# Reading a minibinder's interface with arsenate reductase ArsC

The binder covers a patch of bacterial arsenate reductase ArsC made of a short stretch of helix and the loops beside it, where nonpolar side chains lie among polar and charged ones.

Target: MKKVLFVCIENSCRSQIAEAFAKIYGKDIIEPYSSGSRPSGIVNPKAIESMKEIGCDMTTHTSKSLSDIPDIEYDYVITMGCGDECPFVRAKHREDWGIPDPKEMDDDGFREVRGMIEEKVKELIRMLKQNQ

Starting binder, 89 residues: SLERIRRKIEELKRAIEKIRRREDLGRYEIAYDMLEYLLMKMINGDRDYDAMLRLAEGVIENIDDADIKRAARIVKEIAELQREAFGNQ

Computed backbone of the complex, before any changes:
């Protein structure tokens, strides 16, 4: 399995959603992690409710710092639009997905961002399967 | 009882309103949003009390603010009273 770290600033929304989709679609392919450069400590309730709409329970997720995840070399470190803010995380590959911050969006905007993340995760999984 | 649950919900509403009026709310906006979310779940009759307890405990553990911690503890009290009255399903 490939070890993939998703990062946003607070680890309350975008990187949490990405981790959740990687768990759903990437079973046996991705070992997903998420963290924040300045974690809030709390998962955004809009993210919890949005993912609940599609059957994913995020009430067990936590907003985490980089020190709260394994100190290993990740196969991928993916930032959600905050640039490369993980200077101490070893990675074989790094990329930025440029996902808009949904924090101030209404429910429809939040669902659009959820959809963007879902598509990016599925694309990553397809790419990883082709490299097998 | 149902009267205790109703009184505690009104107590939670007042606690949340006090937080909402603070000038430093922006510093705690995500915690406030979580408390509002939990209040609405309780009012709407959601019965996932374990999720409510986990989320409230997360607020208590991660937010260094006395008013916010107090509101989260009231959430826990309500969830426990509702579980006793209606059962966890």
């Amino acid at each position: 399995m490939k070890k993939v770290l998703f990062v946003c600033i607070e680890n309350s929304c975008r990187s949490q959603i990405a981790e959740a989709f990687a768990k759903i679609y990437g079973k046996d392919i991705i070992e997903p992690y998420s963290s924040g450069s300045r974690p809030s400590g709390i998962v955004n309730p809009k993210a919890i409710e949005s993912m609940k709409e599609i059957g994913c329970d995020m009430t067990t997720h936590t907003s985490k710092s980089l020190s709260d995840i394994p100190d290993i070399e990740y196969d991928y470190v993916i930032t959600m639009g905050c640039g490369d803010e993980c200077p101490f995380v070893r990675a074989k590959h790094r990329e930025d997905w440029g996902i808009p911050d949904p924090k101030e969006m209404d429910d429809d905007g939040f669902r659009e961002v959820r959809g963007m993340i879902e598509e990016k995760v599925k694309e990553l999984i397809r790419m990883l399967k082709q490299n097998q | 009882s149902l009267e205790r649950i109703r009184r505690k919900i009104e107590e939670l509403k007042r606690a949340i309103e006090k937080i909402r009026r603070r000038e430093d709310l922006g510093r705690y906006e995500i915690a406030y949003d979580m408390l509002e979310y939990l209040l609405m779940k309780m009012i709407n009759g959601d019965r996932d009390y374990d999720a409510m307890l986990r989320l409230a405990e997360g607020v208590i553990e991660n937010i260094d603010d006395a008013d916010i911690k107090r509101a989260a503890r009231i959430v826990k009290e309500i969830a426990e009273l509702q579980r006793e009255a209606f059962g966890n399903q």

Binder helix 2 lies over target I42, P45 and E49, while helix 3 meets G41, I42, I48 and T59. All structures and outcomes here are model predictions, unverified by experiment. Each mutant is built on and compared with the current lead, initially the starting binder. Replacements always refer to the binder.

## The two contact helices

Q: Binder I30 rests against target S40, I42 and N44, and binder Y37 lies on P45 and hydrogen-bonds to E49. With I30L/Y37T, would the modelled complex be more or less stable?

A: Much less stable, with no reliable placement of the binder. Threonine is probably too short to replace tyrosine's reach, though leucine's different branching may also matter.

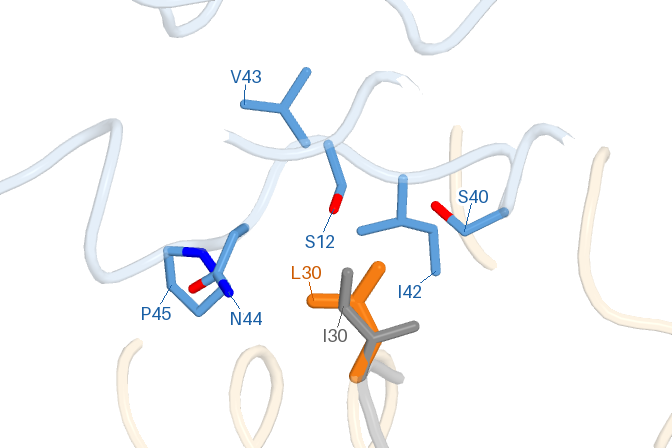
I30L overlaid on the lead's pose near target S40, I42 and N44, with the old side chain gray, the new one orange and target residues blue. Throughout, dashed lines are the polar contacts of just the one model drawn; the text goes by what most predictions agree on, which may be fewer bonds.

Q: Binder R54 hydrogen-bonds to target T59 and touches T60, while binder L55 contacts I48 and T59. Does R54F/L55H improve predicted affinity?

A: No, it drops sharply, and the binding position becomes uncertain. Phenylalanine cannot make arginine's hydrogen bond, and histidine brings polarity to a nonpolar contact. Both could contribute.

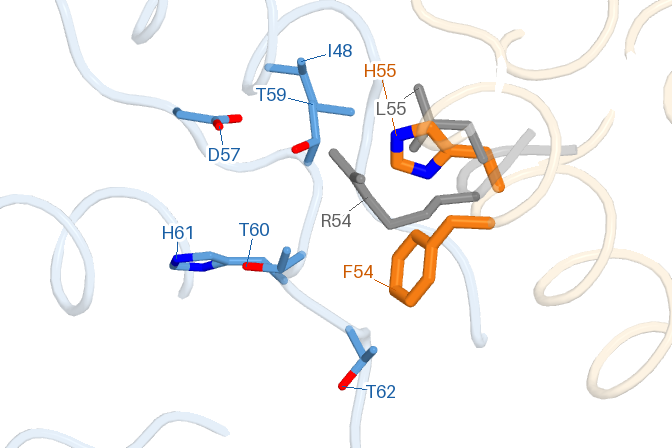
R54F/L55H beside target I48, T59 and T60.

Q: Binder M34 covers target I42 and P45, and R54 holds T59 and T60. Is M34K/R54A likely to gain or lose affinity?

A: Likely to lose a great deal, as the model finds no convincing arrangement. Lysine would put a charge against nonpolar groups, while alanine gives up arginine's reach.

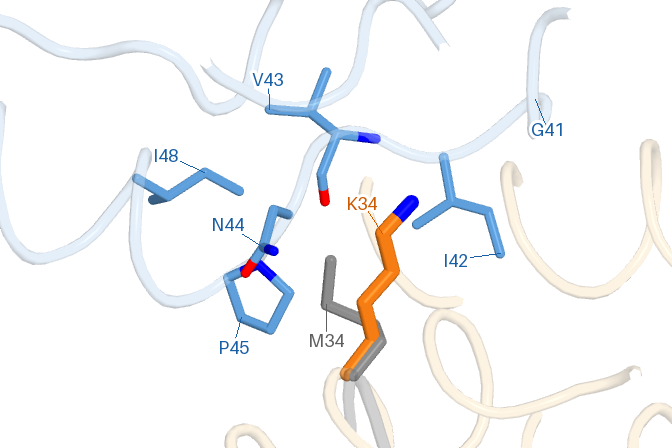
M34K overlaid on the lead's pose near target I42 and P45.

## Around target I48 and P45

Q: Binder L55 sits against target I48 and T59. What would L55H alone do to the complex's computed stability?

A: It lowers it. Histidine only grazes I48, T59 and H61, and binder R54 switches its hydrogen bond to the backbone of T59. A flat, polar ring seems to fill this spot less well than leucine.

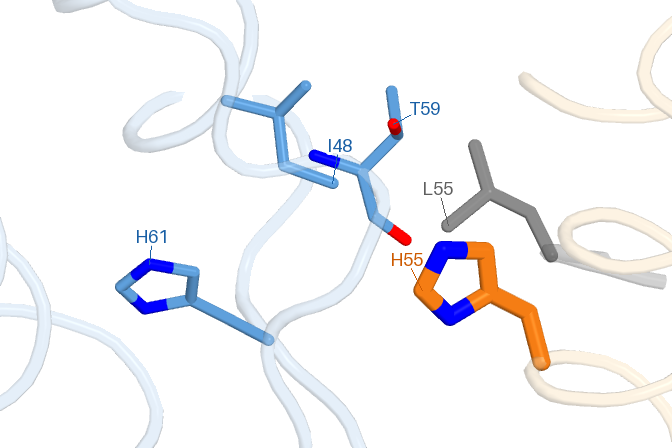
L55H with target I48, T59 and H61.

Q: Binder E29 lies near the similarly charged target E104, and M34 contacts I42 and P45. Does E29K/M34I raise the expected affinity?

A: No, it falls steeply, and no dependable pose emerges. Lysine should relieve the repulsion, so the shorter, stiffer isoleucine is a plausible cause, but neither replacement is tested alone.

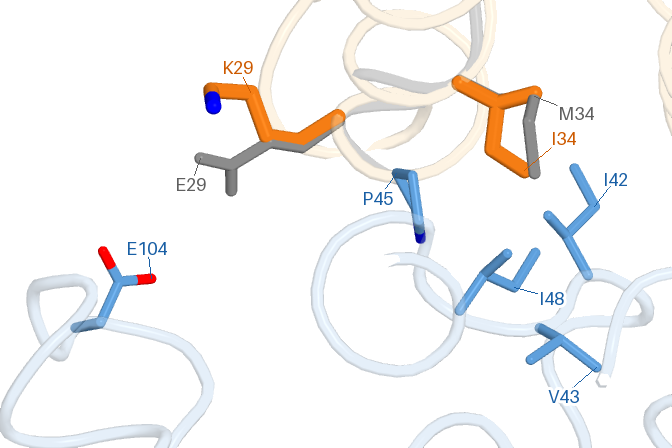
E29K/M34I overlaid on the lead's pose near target I42, P45 and E104.

Q: Returning to binder L55 and its contacts with target I48 and T59, is L55I likely to gain or lose affinity?

A: Likely to lose heavily, with the binder no longer confidently placed. Isoleucine is just as nonpolar but branches nearer the backbone, which suggests that shape matters here.

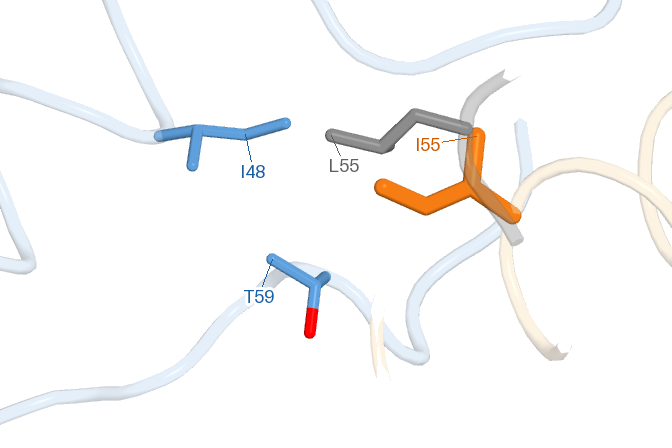
L55I beside target I48 and T59.

Q: Binder Y37 engages target P45 and E49, and binder K41 sits near the positive K52. Would Y37P/K41E make the predicted complex more or less stable?

A: Far less stable, without a trustworthy pose. Proline removes the aromatic ring and probably distorts helix 2. Glutamate might attract K52 but could repel E49.

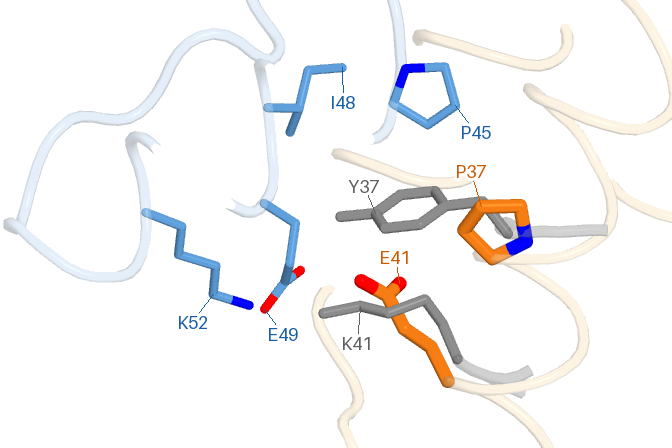
Y37P/K41E overlaid on the lead's pose near target P45, E49 and K52.

## Near target G41 and I42, and farther out

Q: Binder A51 touches target T59, while binder N62 rests on G41 and hydrogen-bonds to its backbone. Does A51G/N62R improve modelled affinity?

A: No, it drops. Glycine scarcely reaches T59. Arginine still touches G41 but bonds to the backbone of target S63 instead, an exchange that apparently fails to cover the losses.

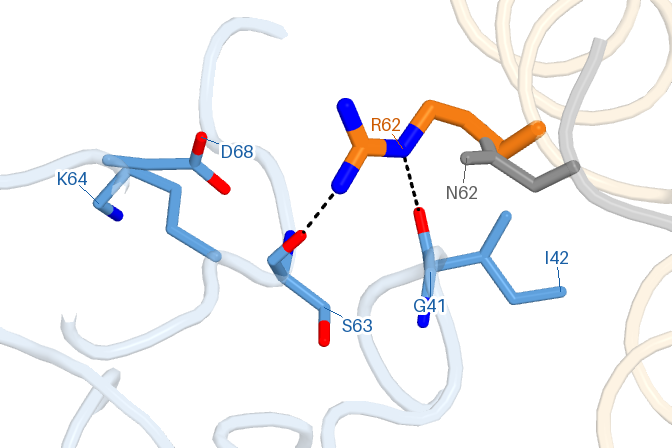
N62R near target G41 and S63.

Q: Binder D33 brushes target P45, and M34 lies on I42 and P45. Is D33G/M34S likely to gain or lose affinity?

A: Likely to lose substantially, and the pose is unresolved. Small, polar serine would leave the nonpolar patch poorly covered, and glycine may loosen the helix.

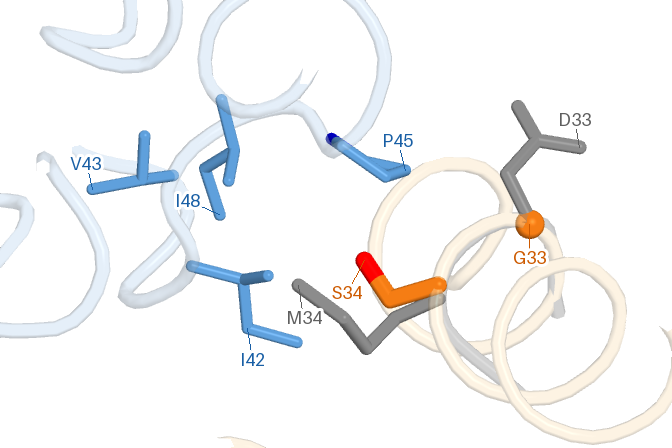
D33G/M34S overlaid on the lead's pose near target I42 and P45.

Q: Binder E61, on helix 3, makes no lasting contact with the target. With E61K, would the modelled complex be more or less stable?

A: More stable, so this mutant becomes the current lead. Lysine makes no lasting contact either, leaving the gain unexplained by the interface. Altered charge balance within the binder is one possibility.

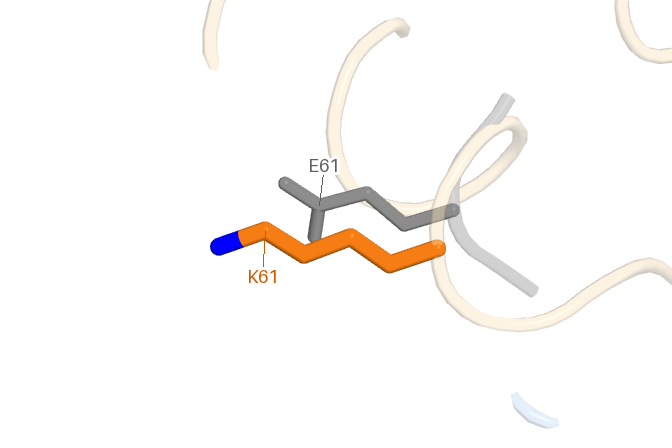
E61K, with no target residue close enough to draw.

Q: Binder I30 contacts target S40, I42 and N44, and binder A31 just reaches I42. Does I30M/A31N improve predicted affinity?

A: No, it drops greatly, and the model cannot settle on a placement. Flexible methionine may fit less snugly, or asparagine may add unwelcome bulk and polarity beside I42.

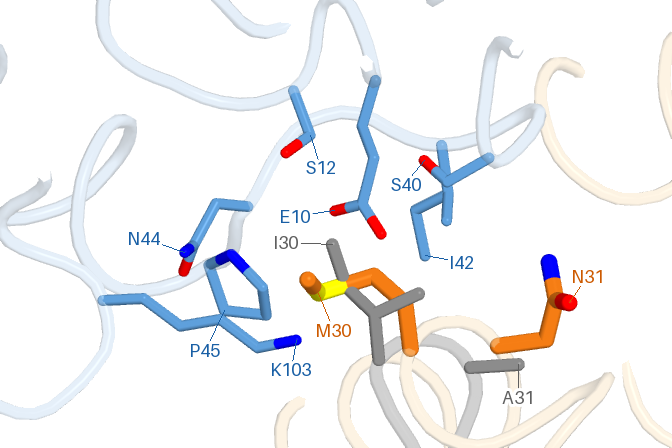
I30M/A31N near target S40, I42 and N44.

Q: Binder G58, in helix 3, lightly touches target G41 and I42, while A66, in helix 4, has no regular target contact. Is G58P/A66P likely to gain or lose affinity?

A: Likely to gain, and both replacements join E61K in the current lead. P58 keeps the same light touch and P66 adds no lasting contact. Proline may stiffen the backbone usefully, but neither position can be credited separately.

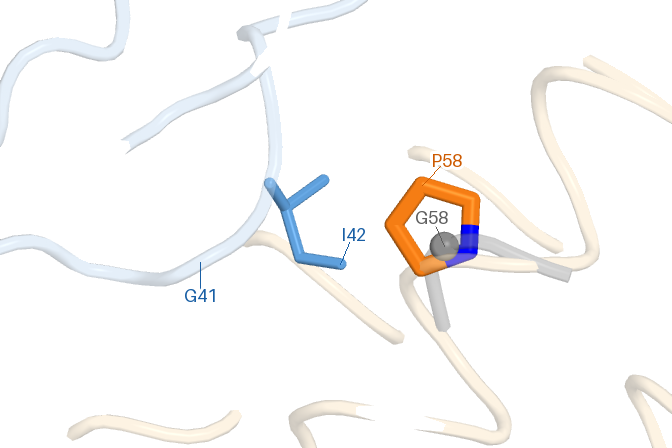
G58P beside target G41 and I42.

Q: Binder K69, also in helix 4, forms no persistent target contact. Would K69R change the complex's computed stability?

A: It stays about equal, and the current lead keeps K69. Arginine preserves the charge and likewise makes no persistent contact, so little probably changes.

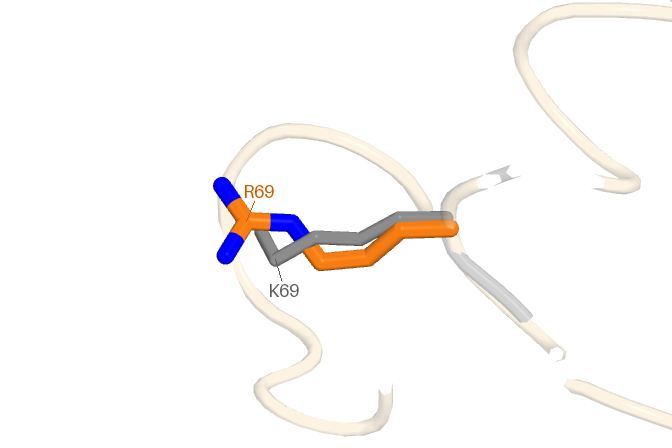
K69R, with no target residue near enough to show.

## Across target E49, I48 and G41

Q: In the current lead, binder K41 forms a salt bridge with target E49 while lying near K52, and P58 skims G41 and I42. Does K41R/P58L improve expected affinity?

A: No, it drops markedly. Arginine loses the salt bridge yet stays near K52, and leucine contacts target T62. Binder Y37 picks up I48 while R54 loses T60, suggesting a less favorable seating of the binder.

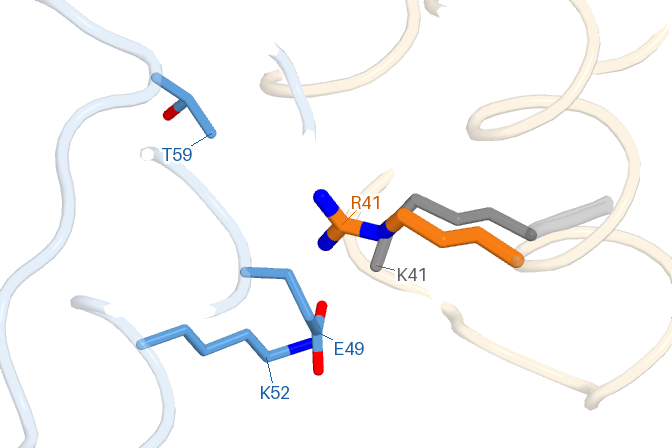
K41R near target E49 and K52.

Q: Binder L55 still contacts target I48 and T59. On the current lead, is L55I likely to gain or lose affinity?

A: Likely to lose a lot, again without a reliable pose. The same result in two backgrounds supports a preference for leucine's shape.

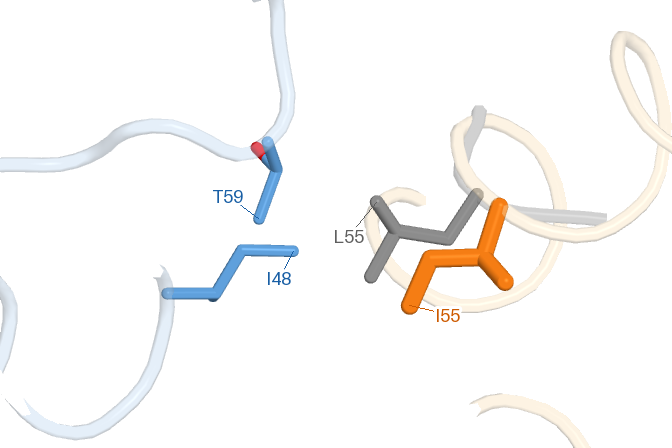
L55I overlaid on the lead's pose near target I48 and T59.

Q: Binder N62 touches target G41 and hydrogen-bonds to its backbone. With N62I, would the predicted complex be more or less stable?

A: Less stable. Isoleucine keeps the contact but cannot make the hydrogen bond. Since N62R also lacks that bond, asparagine's link to G41 probably matters.

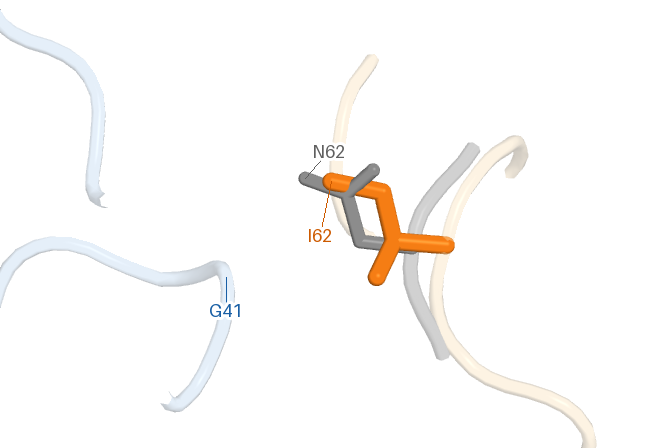
N62I beside target G41.

## What the target wants

The best design carries G58P/E61K/A66P. It is predicted to be far better than the start, with a confidently modelled interface.

Final binder: SLERIRRKIEELKRAIEKIRRREDLGRYEIAYDMLEYLLMKMINGDRDYDAMLRLAEPVIKNIDDPDIKRAARIVKEIAELQREAFGNQ

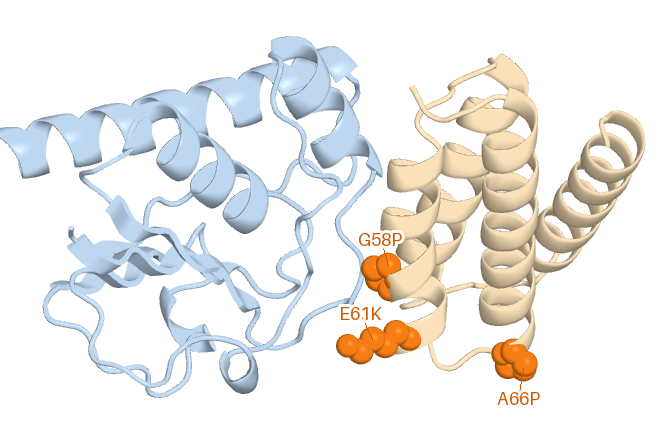
The final complex, with the target pale blue, the binder pale orange and side chains that differ from the start as orange spheres.

The predictions favor keeping nonpolar binder residues I30 and M34 over target I42 and its neighbors, and L55 against I48 and T59. Binder V59 and I63 also cover I42 but go untested. The favored polar links run from binder Y37 and K41 to target E49, from R54 to T59, and from N62 to the G41 backbone. Evidence is clearest for leucine at 55 and asparagine at 62, since the other tested contacts change only in pairs.

The predictions argue against shrinking, charging or reshaping the nonpolar contacts, even conservatively, and against giving up those polar links. The gains come from lysine at 61 and the proline pair at 58 and 66, positions that touch the target lightly or not at all.